# Design review: a minibinder against ribosome-recycling factor

The target was bacterial ribosome-recycling factor.

Target sequence: MDYKEIINKIRPELDKVIDFLERELAKIRTGRASPSLVEDVIVDCFGQNFPLKQLAAISIPEPKKILIQPWDKSYIAGIISALEKTGIGANPILDKDVIRIELPPLNEEYRKELLRLLSQRQEDARKTIRRWREEAWDEIQEGERAGKIREDDKFRGKDELQKLVDEYNEKIENLGEKKKQEILI

Starting binder sequence: GISIREALRRILEFFEEYAGKFPSMKGELAYAATIVRVYDSGRASEESAEDLLEIFAEILEERRKKSKNPEEREVFQALLKNLEEKLRELEQ

Structure prediction before any mutation:
């Protein structure tokens, strides 16, 4: 039994923890603009429904501004109407054939709630990382007790396992810091 | 000539009267209402509102040509005539 195989078996599980954290953080709506806020808004084009991303180019020229450039001018009124119904940011402004939305700042009490939620999601991820570390360590120790892993390889495995955990805890910290900056804008 | 604000008001009133009874024309009525709303609230310039009205005239003509209901086609024609008349009055 090779301790490296035991450690390598948990790496996909740790990757899943990171992926889950990313998805959970993406659900936290902030005052920062992104195309995802509007791209799936359904626009009625005279009885036919299309997502906004099929009708326009969407860009973020500044952190709290969304720019929408319809492919065809006939889409403009429908897009404006659909965006008004969403209530995202200020009502859309039409500048020639380009539509702009300004996002309002978050109020301070709500911002504090989002920061608490962020911290909790990070800690949940760290707890799951620790659980996988413990499982791998238990398997390495059982292998050594069964005579399948040498004592010096057990200690090498402990060190390598800790390095892996540190790598993933750093990923959690970086994701949290990035989201924190989005919340604080 | 008339002001853009007055033209928009008369266009929407005409649309409400003539198109409002046709469920198939809810989109056209919503389109007209959107142009008026975006202009009245200062979210579009006079030039942009006029451009939207010209595009709307093209849309109404296409809808008229595709309609299989003679009564519906007659309403589209009336809406189109009203819209074009107000656009001409703006240019005076």

All structures and binding effects below were computed, not measured, and should be read as predictions.

## 1. G27Y, Y31W, R43Q and I59F

Computationally, the binder carrying G27Y, Y31W, R43Q and I59F bound far less favorably than the starting design, which remained the parent sequence. The binder's loop residue Arg43 had formed a salt bridge with target Glu84, rested against Asn91 and Ile93, and hydrogen-bonded to the backbone of Pro92 and Leu94. Glutamine removed its charge, while the other mutations placed larger aromatics near target Phe46. Either change might explain why no reliable binding mode emerged.

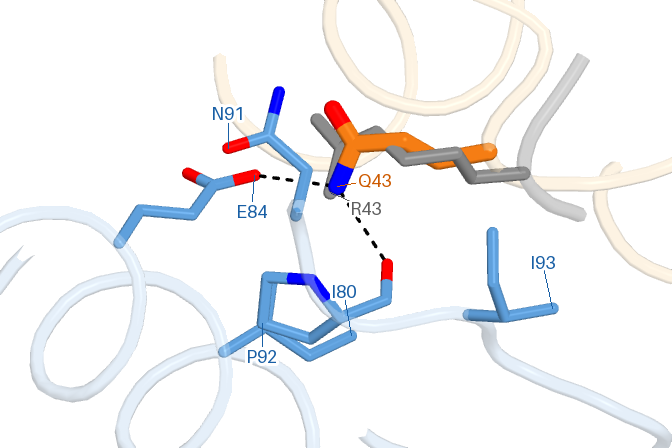
R43Q, with the old side chain in gray, the new one in orange, and target Ile80, Glu84, Asn91, Pro92 and Ile93 in blue. Here and below, any dashes link polar atoms that lie close in one sampled model; only those that persist from model to model count as bonds in the text.

## 2. E46D and S48T

The E46D/S48T variant, set against the parent sequence, was a weaker predicted binder and was dropped. In binder helix 3, position 46 made no lasting target contact before or after. Thr48 kept serine's contact with target Leu94 and its hydrogen bond to the Lys96 backbone, and added packing against Lys96. Other contacts were both gained and lost, so the extra methyl group may have shifted the fit, but no clear cause emerged.

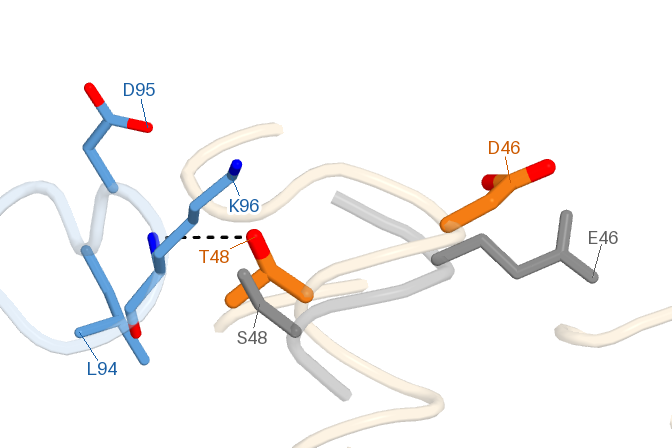
S48T and E46D, shown with target Leu94, Asp95 and Lys96.

## 3. I55T and I59V

Our model suggested that I55T and I59V together enhanced recognition of the target, and this candidate became the parent sequence. Both helix 3 side chains shrank without losing their partners: binder Thr55 still lay against target Lys73 and Ser74, and binder Val59 met target Ser74 as well as Phe46. Threonine plausibly suited that polar patch better than isoleucine, although neither mutation was tested alone.

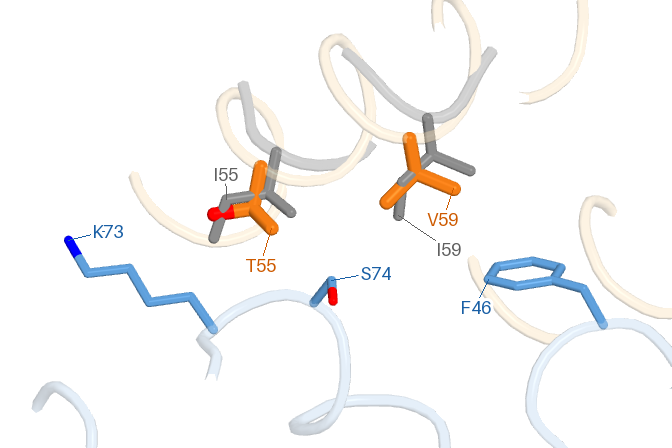
I55T and I59V, shown with target Phe46, Lys73 and Ser74.

## 4. R37N and S48M

The R37N and S48M substitutions greatly reduced predicted affinity and were not kept. The candidate could not be placed on the target with confidence. Asparagine, short and neutral, could not reproduce the salt bridge from Arg37 in binder helix 2 to target Glu84. Methionine lacked the hydroxyl of binder Ser48 and may have been too large beside target Leu94 and Lys96.

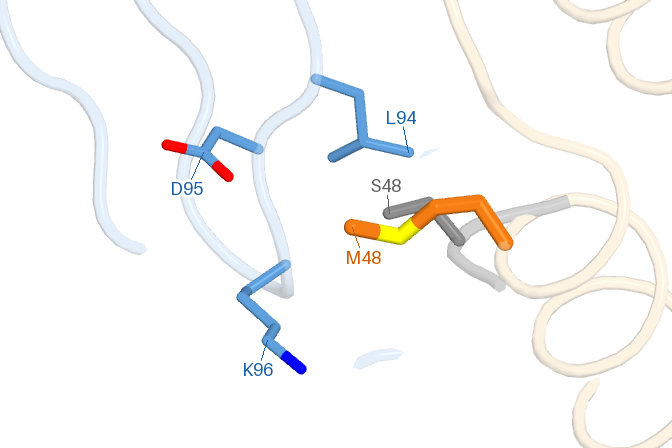
S48M, shown with target Leu94, Asp95 and Lys96.

## 5. E28Q, V38A, E47R and S48I

Computationally, the binder carrying E28Q, V38A, E47R and S48I bound much less favorably than the parent sequence and was set aside. It docked in a different orientation. Binder position 28 left target Phe46 to hydrogen-bond with Gln48, and binder Ala38 and Ile48 both settled on target Trp71. These new contacts apparently did not compensate for leaving the original arrangement.

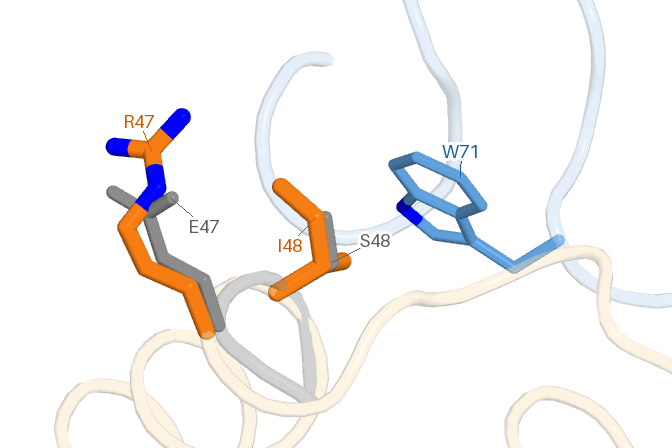
S48I and E47R, shown with target Trp71, with the old binder laid onto the new pose.

## 6. E28Y, R43G, E47A and D51V

The E28Y/R43G/E47A/D51V variant was predicted to be a far weaker binder than the parent sequence, which was retained. No convincing complex formed. Binder Glu47 and Asp51 had not engaged the target consistently, whereas Glu28 had leaned on target Phe46. Glycine removed the well-connected side chain of binder Arg43 and probably loosened its loop, making R43G a likely but unproven cause.

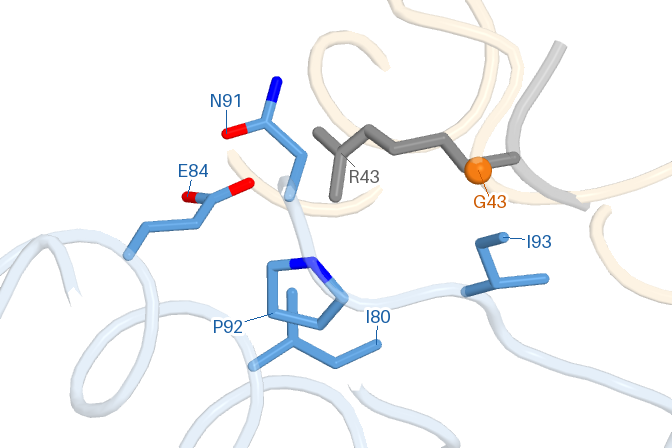
R43G, shown with target Ile80, Glu84, Asn91, Pro92 and Ile93.

## 7. E28W, Y31F, T34L and T55S

Our model suggested that E28W, Y31F, T34L and T55S together severely hindered recognition, so none was carried forward. The binding geometry became uncertain. In the parent sequence, helix 2 had laid Glu28, Tyr31 and Thr34 across target Phe46, Ala77 and Ile80. Tryptophan and leucine may have overfilled this surface, though the individual effects could not be separated.

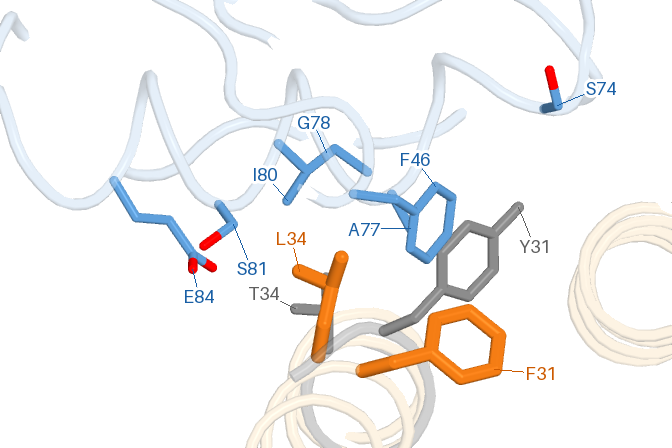
Y31F and T34L, with the variant laid onto the earlier design's pose beside target Phe46, Ser74, Ala77 and Ile80.

## 8. G1S, Y31F, V38L and E50T

The G1S, Y31F, V38L and E50T substitutions enhanced predicted affinity and all entered the parent sequence. Binder Val38 had only grazed target Ile80 and Pro92, whereas the longer leucine packed against Ile80 and Leu94. Binder Phe31 gave up tyrosine's hydrogen bond to the target Ser74 backbone but sat against Phe46, Ser74 and Ala77.

Binder Leu52 lost touch with target Leu94, and binder positions 1 and 50 stayed out of the interface. Better hydrophobic coverage by helix 2 was a reasonable explanation for the combined gain.

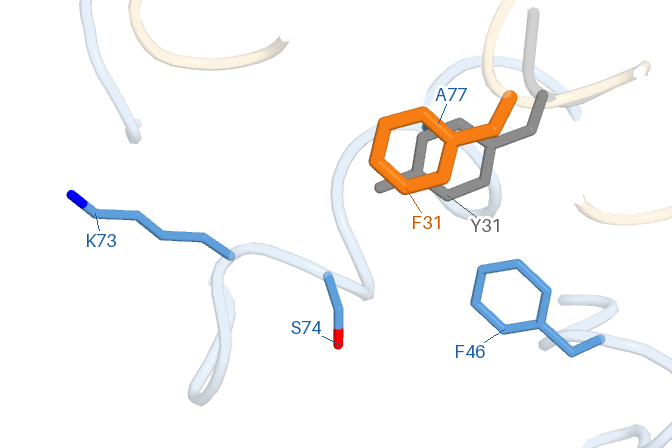
Y31F, shown with target Phe46, Lys73, Ser74 and Ala77.

## 9. E28A, F31D, R37K and L38F

Computationally, the binder carrying E28A, F31D, R37K and L38F bound far less favorably than the parent sequence and was discarded. It had no dependable placement on the target. Aspartate introduced a charge where binder Phe31 had covered target Phe46 and Ala77, probably a costly exchange. At binder positions 37 and 38, lysine kept the charge with less reach toward target Glu84, and phenylalanine added bulk near target Ile80 and Leu94.

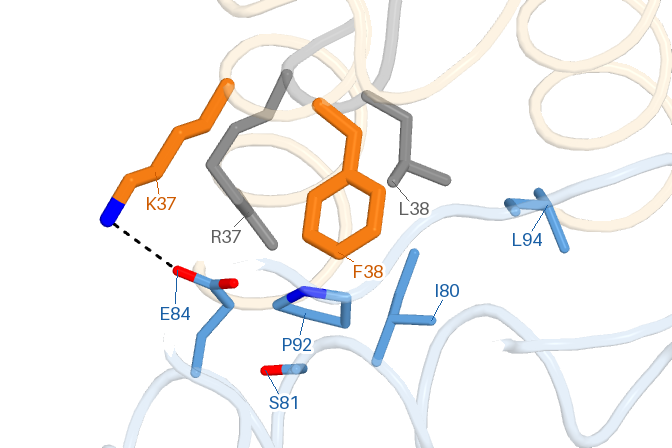
L38F and R37K, shown with target Ile80, Glu84, Pro92 and Leu94.

## 10. S24A, T34V and E58R

The S24A/T34V/E58R variant, set against the parent sequence, was a stronger predicted binder and replaced it. In binder helix 3, Glu58 had lacked a stable partner, but Arg58 formed a salt bridge with target Asp72. Binder Val34 kept threonine's contacts with target Ala77 and Ile80, offering those nonpolar residues a methyl in place of a hydroxyl.

Binder Arg63 also came to rest on target Phe46, while loop position 24 remained uninvolved. Both the charge pairing and the nonpolar match may have contributed.

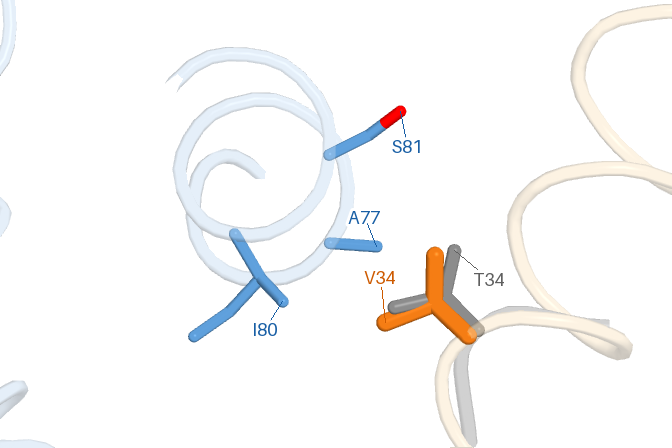
T34V, shown with target Ala77, Ile80 and Ser81.

## 11. D51S and R58A

Our model suggested that D51S and R58A strongly hindered recognition, and the parent sequence stood. Binder Ala58 lost the salt bridge to target Asp72, and binder Ser51 merely brushed target Lys73. The result supported a role for the salt bridge, but removing a negative charge near that lysine could also have mattered.

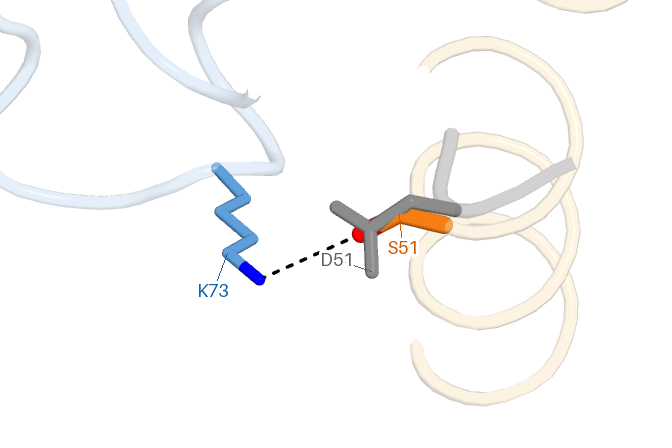
D51S, shown with target Lys73.

## 12. G27S, V34A and R43Y

The G27S, V34A and R43Y substitutions sharply reduced computed affinity and were dropped. No well-defined complex was found. Tyrosine could not replace the charge pairing of binder Arg43 with target Glu84, and alanine offered less surface to target Ala77 and Ile80. Serine added a side chain where binder Gly27 had only skimmed target Phe46.

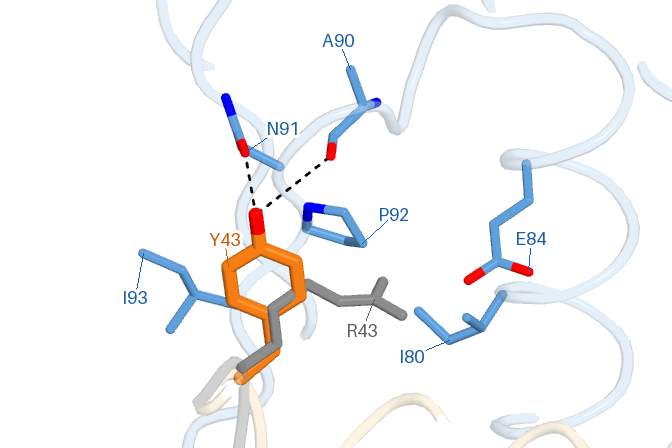
R43Y, shown with target Glu84, Asn91, Pro92 and Ile93.

## 13. E28D, F31W, V34A and R37Y

Computationally, the binder carrying E28D, F31W, V34A and R37Y bound much less favorably than the parent sequence and was not adopted. All four mutations altered the contact face of helix 2, and the docking was unresolved. A larger ring near target Phe46, thinner packing at Ile80 and the loss of a charged partner for Glu84 were all plausible causes.

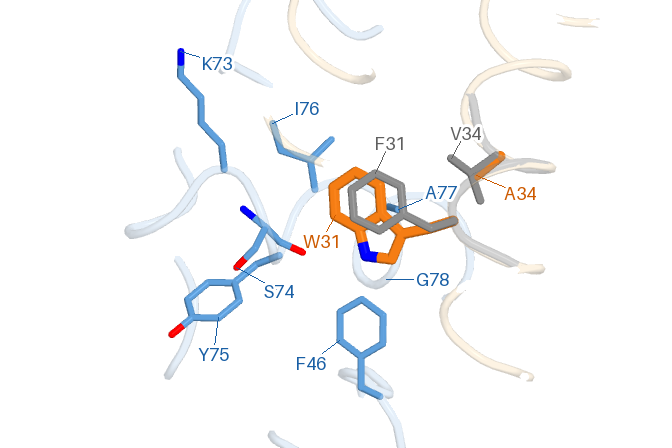
F31W and V34A, with the variant laid onto the earlier design's pose beside target Phe46, Ser74 and Ala77.

## 14. E28Y, V34T, D51E and L52I

The E28Y/V34T/D51E/L52I variant was a far weaker modeled binder than the parent sequence, which stayed in place. Binder Tyr28 and Thr34 kept their predecessors' partners, and Glu51 gained a salt bridge with target Lys73. Binder position 52 moved from target Ile76 to Leu94, which binder Ala44 now also met, and binder Val59 lost target Ser74. Uncovering Ile76 or restoring the hydroxyl at binder position 34 may have hurt, but the contacts did not explain so large a loss.

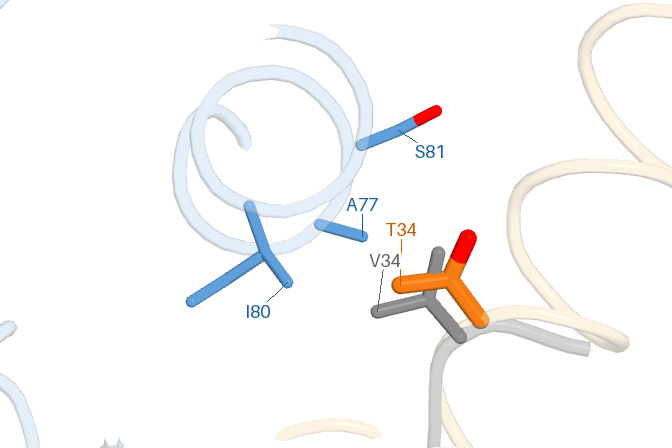
V34T, shown with target Ala77, Ile80 and Ser81.

## 15. R43L and R63K

Our model suggested that R43L and R63K greatly hindered recognition, and neither was kept. The candidate found no credible binding position. Lysine preserved the charge of binder Arg63, though not the flat guanidinium group that can suit a ring such as target Phe46. Leucine was the more drastic change and the likelier cause, since it could not form a salt bridge with target Glu84.

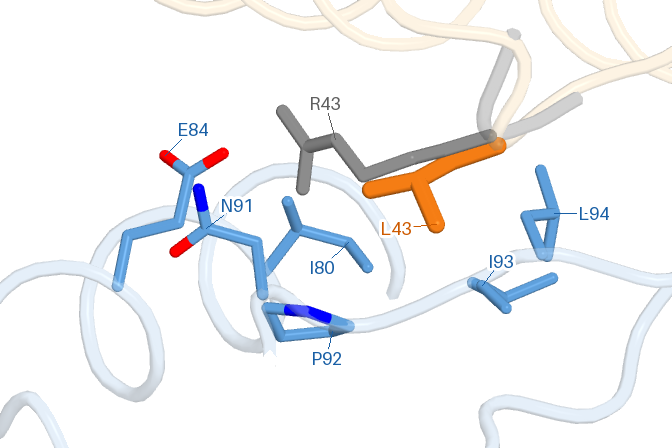
R43L, with the variant laid onto the earlier design's pose beside target Glu84, Asn91, Pro92, Ile93 and Leu94.

## 16. E28L, F31Y, L38W and R43M

The E28L, F31Y, L38W and R43M substitutions steeply reduced predicted affinity relative to the parent sequence and were rejected. The modeled complex was unreliable. Tyrosine at binder position 31 had been compatible with docking earlier, so suspicion fell mainly elsewhere. Methionine offered length but no charge to target Glu84, and tryptophan may have been too bulky for the space by target Ile80 and Leu94.

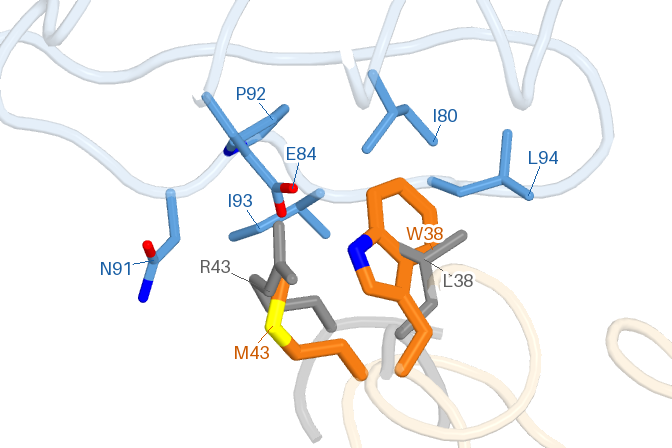
R43M and L38W, shown with target Ile80, Glu84, Pro92 and Leu94.

## The final design

Candidate 10 was the best overall and was predicted to bind far better than the starting design. It carried G1S, S24A, Y31F, T34V, V38L, E50T, I55T, E58R and I59V, and its interface was modeled with confidence.

Final sequence: SISIREALRRILEFFEEYAGKFPAMKGELAFAAVIVRLYDSGRASEESATDLLETFARVLEERRKKSKNPEEREVFQALLKNLEEKLRELEQ

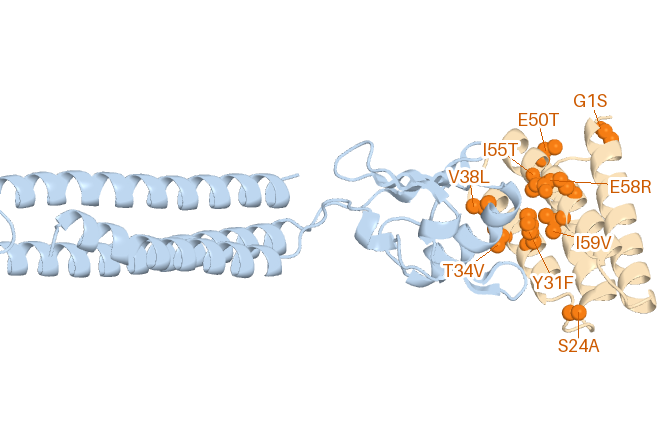
The whole final complex, with the target in pale blue, the binder in pale orange and side chains that differ from the start as orange spheres.

## What this target wants from a binder

The predictions favored a nonpolar face of moderate bulk on binder helix 2: phenylalanine at 31 against target Phe46 and Ala77, valine at 34 against Ala77 and Ile80, and leucine at 38 against Ile80 and Leu94. On helix 3, they favored serine at 48 for the target Lys96 backbone, leucine at 52 for Ile76, and compact threonine and valine at 55 and 59 beside Lys73 and Ser74. Binder Glu28, Val59 and Arg63 completed the packing around target Phe46.

They also favored arginines opposite the target's acidic residues, with binder Arg37 and Arg43 pairing with target Glu84, and binder Arg58 with target Asp72. Every candidate that replaced Arg37 or Arg43 lost a reliable binding mode.

The predictions argued against removing those arginines, enlarging binder Ser48, replacing binder Glu28, placing a charge or tryptophan at 31, or putting an aromatic at 38. Because every candidate combined mutations, each of these preferences remained an inference.